Nanobody design against a polymerase beta nucleotidyltransferase domain protein

A tryptophan on a helix is the most distinctive residue of this site, which also offers small nonpolar side chains and a scattering of charged ones. The target was a polymerase beta nucleotidyltransferase domain-containing protein from Candidatus Yanofskybacteria, possibly just one domain of it. Every structure and binding verdict here came from computation, with no experimental measurement behind it.

Target sequence: MVEQDIQKITDTIIEKFKPERIMLFGSRAWGSPNKDSDIDLFIVKDDRKKNTREMAIDLERILSDRDIPLDILVYKPEQITKRLAVNDQFIAKIWRDGKILYERQ

Starting nanobody: QVQLVESGGGLVQAGGSLRLSCTASGRTLSDLDVAWFRQAPGKEREFLATVLRRNGRKYYMDSVKGRFTISRDKGKNTVYLQMDSLKPEDTAVYYCTAVDPSGNPRVYWGQGTQVTVSS

Co-folded model of the target and the binder:
């Protein structure tokens, strides 16, 4: 049910957005979710032209037909490197305890 | 035990060049994202540049773009920072950091190398 919704969302993002990595975070990754809990996704995309805001707009359009509460964060790989290096606790928590749904080979 | 050692710092005249090296033991640097930071006296650490492990892409802050170049030498397990057109405001301790961005992240820091740019 929720797992199938997560899989469908993940597959859509892979096909249309072509990210480097998709991670599940928040209560569904490390907490005690209920049926009303958001699906929290953390997406890494290496895009040479678009900034993070432009990429977030693209994702909203790709996922616009969903009636599922999503919380989506998009970062570039160099932002992840920078933030992990300085021990950003939010990013470090996601990397340590988040669930990898997809990683480009 | 993983260690990063920076070298190549020193005193240089404004407009000059230096090449910093970051050599690793205990891990292969091509398996890691590598970044350079610097810290001037009384200031917070400043991110400068990074080279990513997966595709080798390089990213630079605007303040150094066009003057600094990051590169890898896989044979020597070393990452370089070529610094050209140096300015007095580039004076700082320069740090190499390596980041394993896999599922349980690991971060390694060198001890730093001093760069001093005189007028």

Residues are numbered sequentially along each chain, with no antibody numbering scheme. In the starting model, the binder's CDR3 lay against target L84, A85, W95 and R96, while CDR2 faced target D46, P77, E78 and E103. D33 in CDR1 met target T81, and framework F37, F47 and W109 covered target K82, A85 and V86. A script chose the changes, all in the binder, and applied each round to the running best.

Round 1 tried D33G and R57V. D33 had hydrogen bonded to target T81 and rested against it, while R57 formed a salt bridge with target D46, close to the like charge of target R48. The pair was predicted to weaken binding greatly and was dropped. No reliable pose emerged. Neither new residue could supply the old polar interactions, but which loss mattered was unclear.

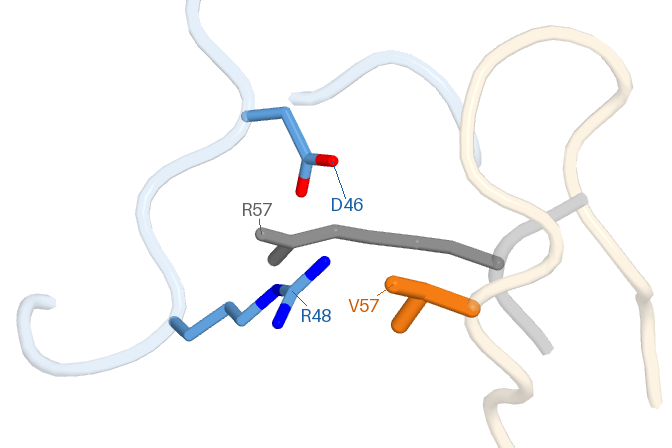
R57V beside target D46 and R48, with the old side chain gray, the new one orange and target residues blue. Only one of the repeated predictions is pictured each time, with dashes for its possible hydrogen bonds; the discussion ignores those that don't recur across predictions.

Round 2 combined D33F, L52I and P105E. Besides the D33 bond to target T81, this involved L52, which lay on target P77, and P105, which nestled against target L84, W95 and R96. The set was predicted to be very harmful and was discarded. The model could not place the binder with confidence. Losing the hydrogen bond or putting a charge against a largely nonpolar patch could each have been responsible.

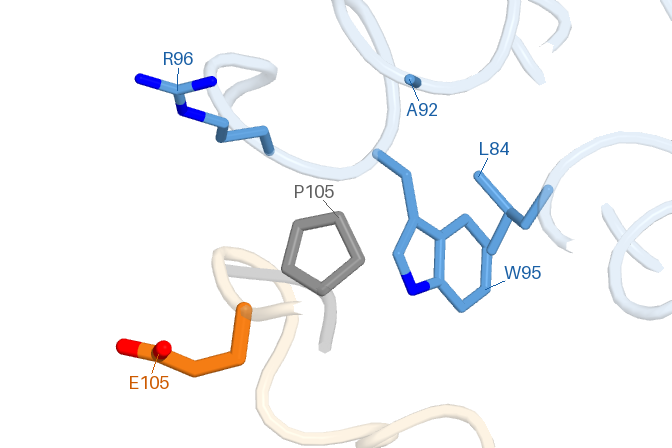
P105E with target L84, A92, W95 and R96.

Round 3 rewrote part of CDR3 with P101V, S102G and G103P. The P101 backbone had hydrogen bonded to target R21 and W95, and the other two residues only grazed the area around target W95. This was predicted to strengthen binding, and it became the running best. The backbones of V101 and G102 both bonded to target W95, and binder R53 no longer sat near the like charge of target R21. Moving the proline and glycine may have let the loop fit the tryptophan better, though no single change could be credited.

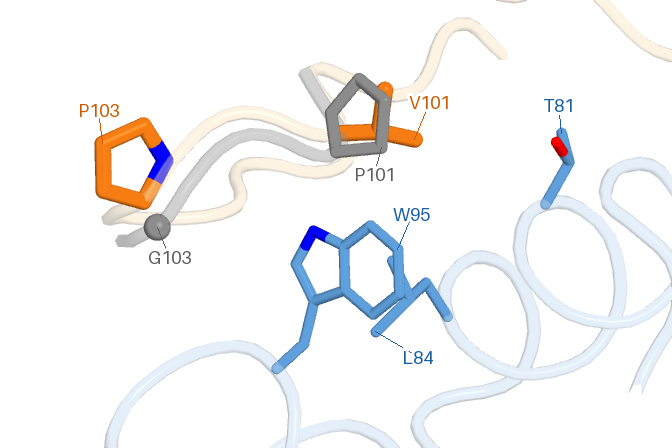
P101V and G103P with target T81, L84 and W95.

In round 4, L52W replaced the leucine on target P77, and V101D replaced the valine whose backbone bonded to target W95. Predicted binding weakened sharply, so neither was kept. With no dependable pose, the cause was uncertain: tryptophan may have been too bulky, or aspartate poorly suited to its nonpolar neighbours.

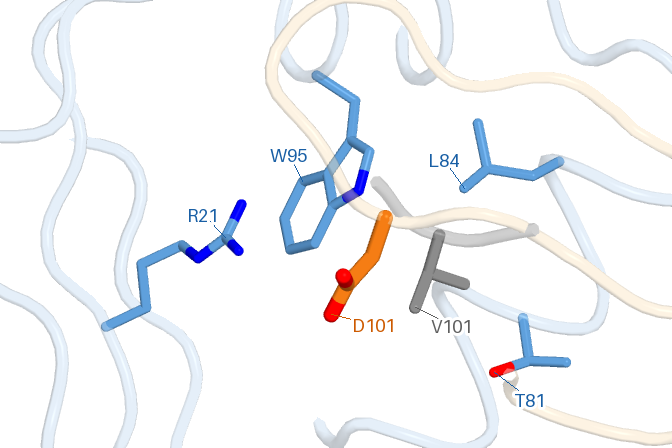
V101D with target R21, T81, L84 and W95.

Round 5 introduced two lysines, T50K and R57K. T50 had rested on target E78, and R57 paired with target D46 beside R48. The changes were predicted to be severely harmful and were set aside. The complex had no trustworthy arrangement. Since R57K preserved the charge, the long lysine replacing a compact threonine was a plausible suspect, despite the acid nearby.

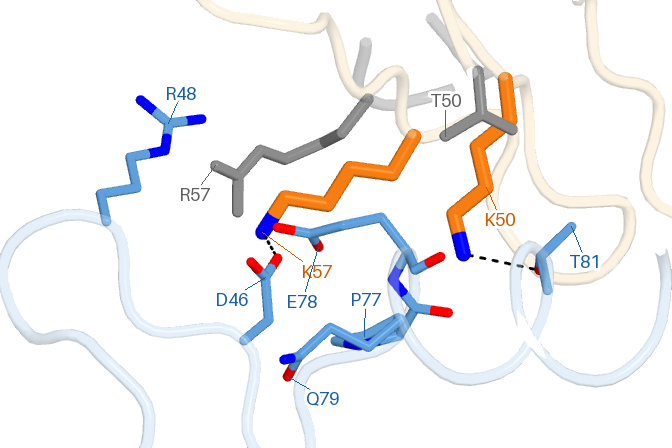
R57K and T50K with target D46, R48, P77, E78, Q79 and T81.

Round 6 made R53W and R57A. R53 had no lasting contact with the target, whereas R57 still had its salt bridge to target D46 and lay against target R48. The pair was predicted to be helpful and was carried forward. Neither new residue touched the target consistently. Binder Y59 settled against target R48, while binder L52 eased off target P77 and binder N55 lost its hydrogen bond to target D46. Less positive charge near the target's arginines may have helped, but the contacts did not clearly explain the gain.

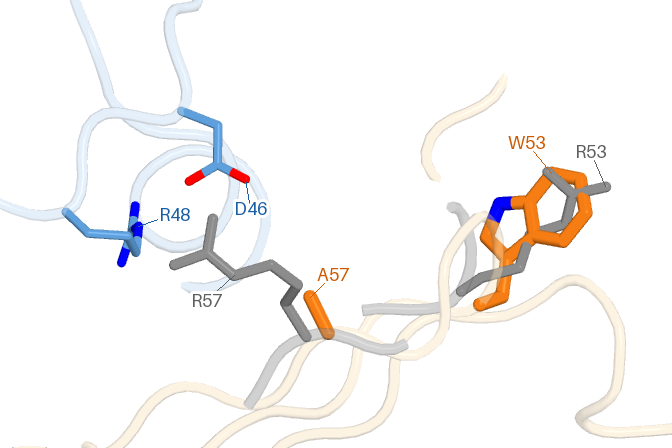
R57A and R53W with target D46 and R48.

Round 7 paired T28S with A57R, at two positions that had no steady hold on the target. Predicted binding was about unchanged, and the running best stood. S28 stayed clear of the target. R57 regained its salt bridge to target D46 and its closeness to target R48, and the neighbouring contacts reverted too. Attraction and repulsion may roughly have cancelled, which hinted that R53W had contributed to the preceding gain.

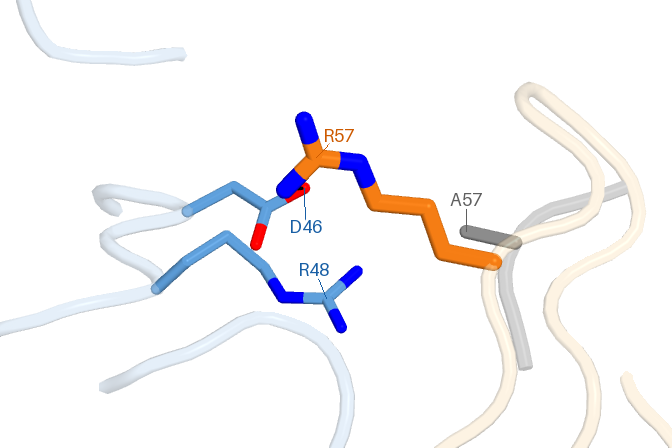
A57R with target D46 and R48.

Round 8 tested D33S, Y59F and V107I. D33 had bonded to target T81, Y59 had bonded to target D46 while lying against target R48 and E78, and V107 had touched target A85. A large predicted weakening of binding ruled the set out. No convincing pose was found. Phenylalanine lacks the hydroxyl that reached target D46, and serine lacks aspartate's reach and charge, so either might have mattered.

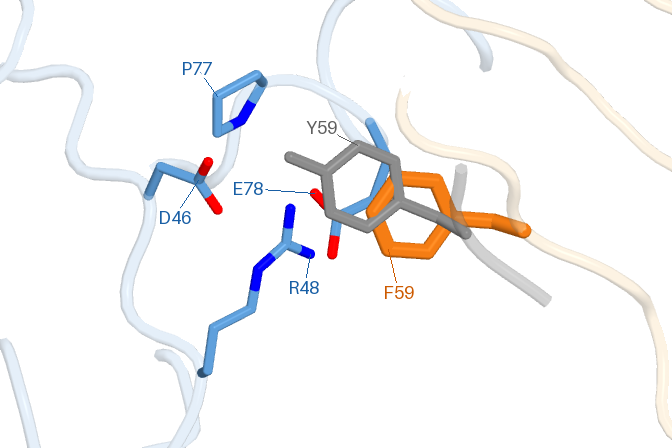
Y59F with target D46, R48, P77 and E78.

Round 9 brought L52D and Y59V. L52 by now only brushed target P77 and T81, while Y59 held its hydrogen bond to target D46. These changes were predicted to be strongly harmful and were not retained. D52 skimmed target P77, and V59 kept contact with target E78 but lost D46 and R48. Removing a partner for target D46 while adding an acid near this acidic patch probably made a poor electrostatic match.

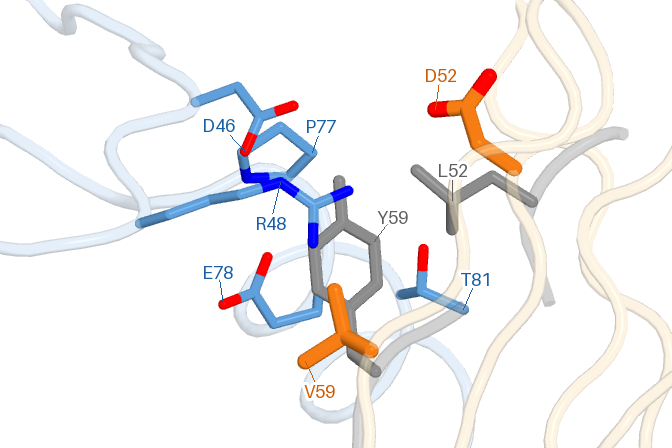
Y59V and L52D with target D46, R48, P77, E78 and T81.

Round 10 made L32F in CDR1 and G56D in CDR2, where neither original residue regularly met the target. The pair was predicted to be harmless but no improvement, and the running best stayed. The new side chains also made no stable contact, which probably explained the tolerance.

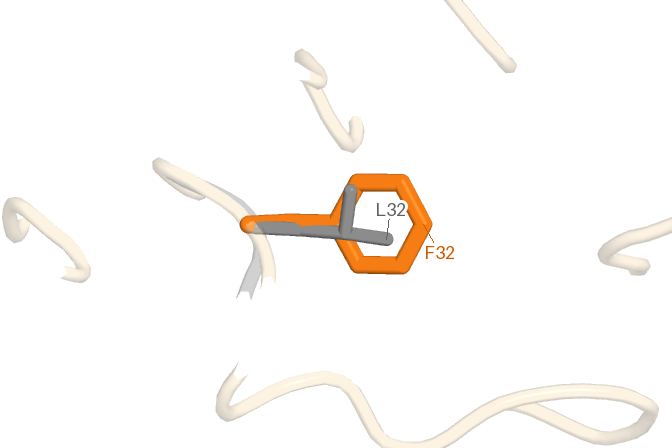
L32F, with no target residue close enough to be drawn.

Round 11 applied V101L and G102S to the two residues whose backbones bonded to target W95. This was predicted to weaken binding and was rejected. L101 kept its backbone bond and added side-chain contact with the tryptophan, but S102 lost its bond, and binder P105 came away from target L84. The larger side chains may have nudged the loop out of its fit.

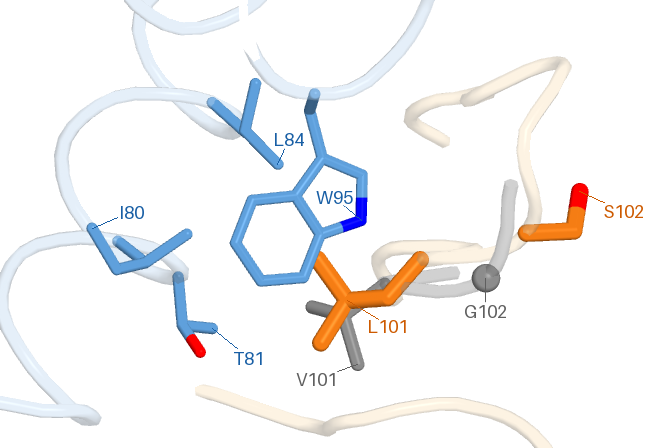
V101L and G102S with target I80, T81, L84 and W95.

In round 12, D33Q and Y59P replaced the hydrogen-bond partners of target T81 and D46, respectively. The prediction was for much weaker binding, and both were dropped. The binder's placement was unresolved. Proline could not donate a bond to target D46 and may have distorted the backbone, while glutamine altered both length and charge beside target T81.

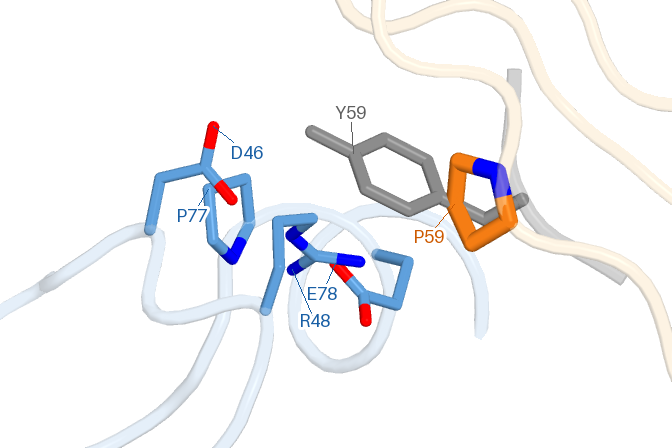
Y59P with target D46, R48, P77 and E78.

Round 13 combined D33Q with V99G. Both original residues had touched target T81, and V99 also covered target L84 and A85. The combination was predicted to be very harmful and went no further. Again there was no credible pose. Glycine would have left a gap over the nonpolar helix face, although D33Q might have sufficed to cause the loss.

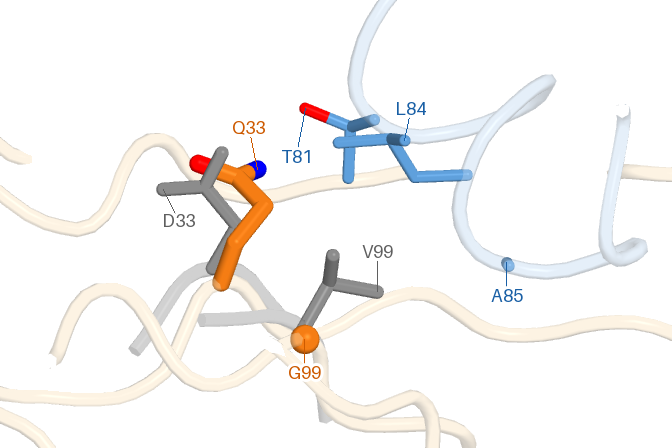
D33Q and V99G with target T81, L84 and A85, the variant laid onto the earlier design's pose.

Round 14 enlarged the same two neighbours of target T81, with D33Y and V99I. This was predicted to weaken binding markedly, leaving the running best in place. The pose shifted: Y33 lay against target W95 and hydrogen bonded to it, and I99 kept target L84 and A85 but left T81. Binder F47 and T50 moved onto target T81, while binder F37 lost target V86 and binder Y59 lost its bond to target D46. The added bulk seemed to push the nanobody out of register.

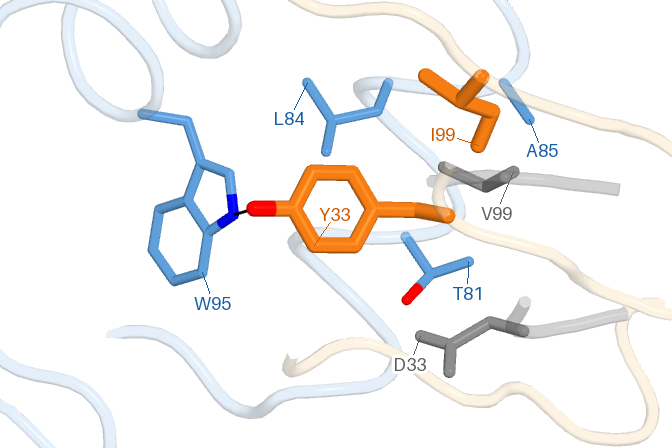
V99I and D33Y with target T81, L84, A85 and W95.

Round 15 tried R54Y, A57R and R106E. R54 had only lightly touched target E103, and the other two had no persistent contact. The set was predicted to be roughly neutral and was not adopted. The pose, however, was different. Y54 lay on target A56 and bonded to target E60, R57 met target F25 and formed salt bridges with target D40 and D71, and E106 paired with target K82. These contacts belonged to another binding mode, so they said little about the original one.

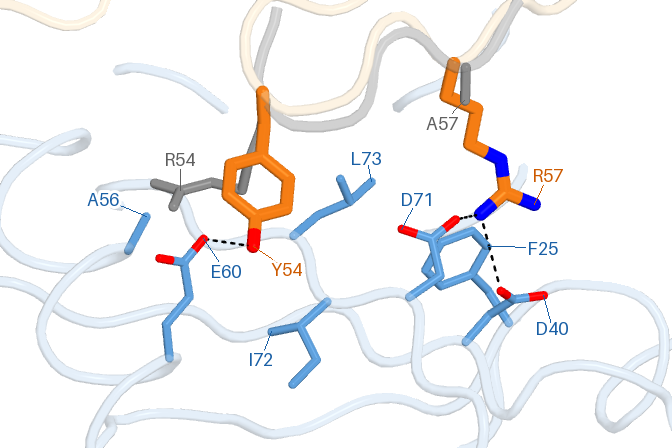
R54Y and A57R with target F25, D40, A56, E60 and D71, the old binder laid onto the new pose.

Round 16 made Y59K and V107P. Y59 had hydrogen bonded to target D46 and leaned on target R48 and E78, while V107 rested on target A85. The pair was predicted to strengthen binding and became the running best. K59 formed a salt bridge with target D46 and stayed against target E78, and P107 touched target A85 and N87. Binder L52 returned to target P77, binder V101 reached target L84, and binder P105 added target A92. Lysine plausibly suited the two acids and proline may have steadied CDR3, but their contributions were not separated.

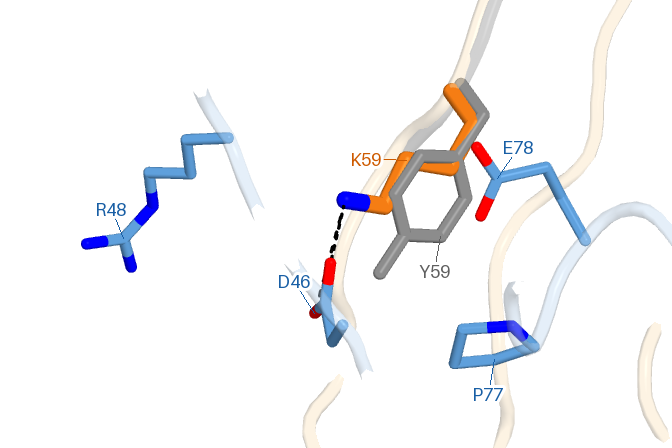
Y59K with target D46, R48, P77 and E78.

Round 17 combined D33T, D100A and P103F. D33 still bonded to target T81, whereas D100 just grazed target L84 and P103 just grazed target W95 and R96. The set was predicted to be highly harmful and was discarded. No pose could be relied on. Threonine may have failed to stand in for aspartate, or the CDR3 changes may have upset the loop's shape.

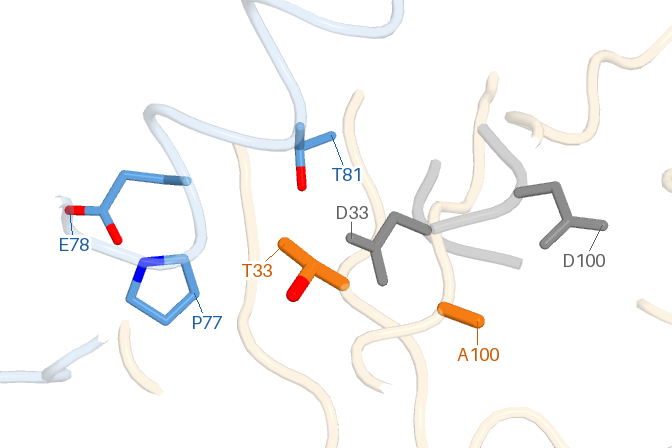
D33T and D100A with target P77, E78 and T81.

Round 18 tested D33L, K59D and P107M, replacing the hydrogen bond to target T81, the salt bridge to target D46 and the proline against target A85 and N87. Binding was predicted to weaken drastically, and none was kept. The model settled on no clear pose. An aspartate facing target D46 and E78 would likely be repelled, though the other changes could also have contributed.

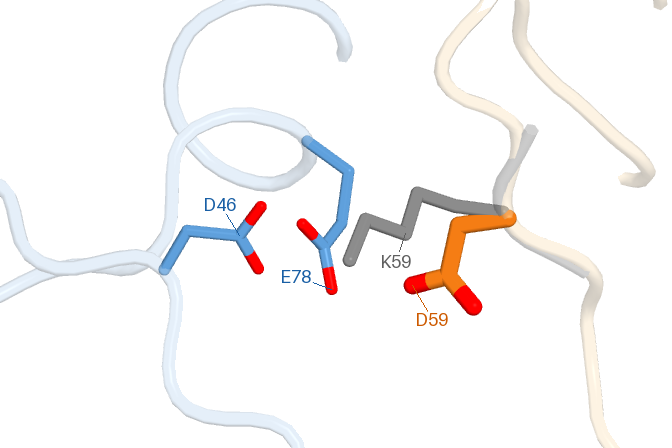
K59D with target D46 and E78, the variant laid onto the earlier design's pose.

Round 19 made R54I and D100K. In the running best, R54 formed a salt bridge with target E103 near the like charge of target R21, and D100 hardly touched target L84. The pair was predicted to be very harmful and was dropped. I54 lay against target E20 and P77, and K100 found no steady partner. Binder V101 touched target W95 but lost its backbone bond to it. The lost salt bridge or a disturbance of CDR3 by the charge reversal could have explained the result.

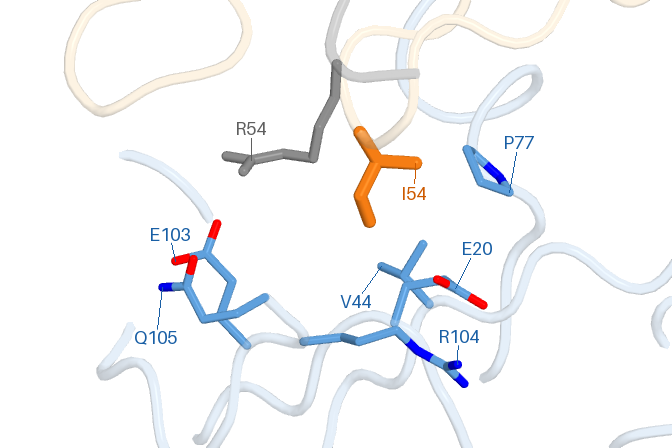
R54I with target E20, V44, P77, E103, R104 and Q105.

The overall best was the round 16 design, carrying R53W, R57A, Y59K, P101V, S102G, G103P and V107P. It was predicted to bind far more strongly than the start, and its interface was modelled with confidence.

Final nanobody: QVQLVESGGGLVQAGGSLRLSCTASGRTLSDLDVAWFRQAPGKEREFLATVLWRNGAKKYMDSVKGRFTISRDKGKNTVYLQMDSLKPEDTAVYYCTAVDVGPNPRPYWGQGTQVTVSS

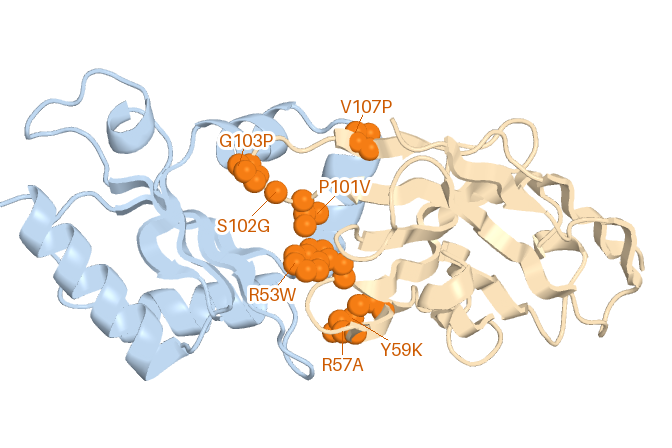
The whole final complex, with the target pale blue, the binder pale orange and side chains that differ from the start as orange spheres.

The predictions favored compact nonpolar cover for the target's helical surface from T81 to R96, supplied by binder V99, V101, P105 and P107. Framework F37, F47 and W109 completed the cover around target K82, A85 and V86. At target W95 they favored a backbone hydrogen bond from a loop with valine, glycine and proline at binder positions 101 to 103. Target T81 appeared to want binder D33: every variant replacing it fared far worse, although each carried other changes too.

On the charged side, the predictions favored lysine at binder position 59 for target D46 and E78, and arginine at 54 for target E103, with modest side chains at 50 and 52 against target E78 and P77. The salt bridge from binder position 57 was dispensable. They argued against extra bulk around target T81, acids at binder positions 52, 59, 101 and 105, and leaving position 59 unable to bond to target D46, though all of these cautions came from changes tested in combination.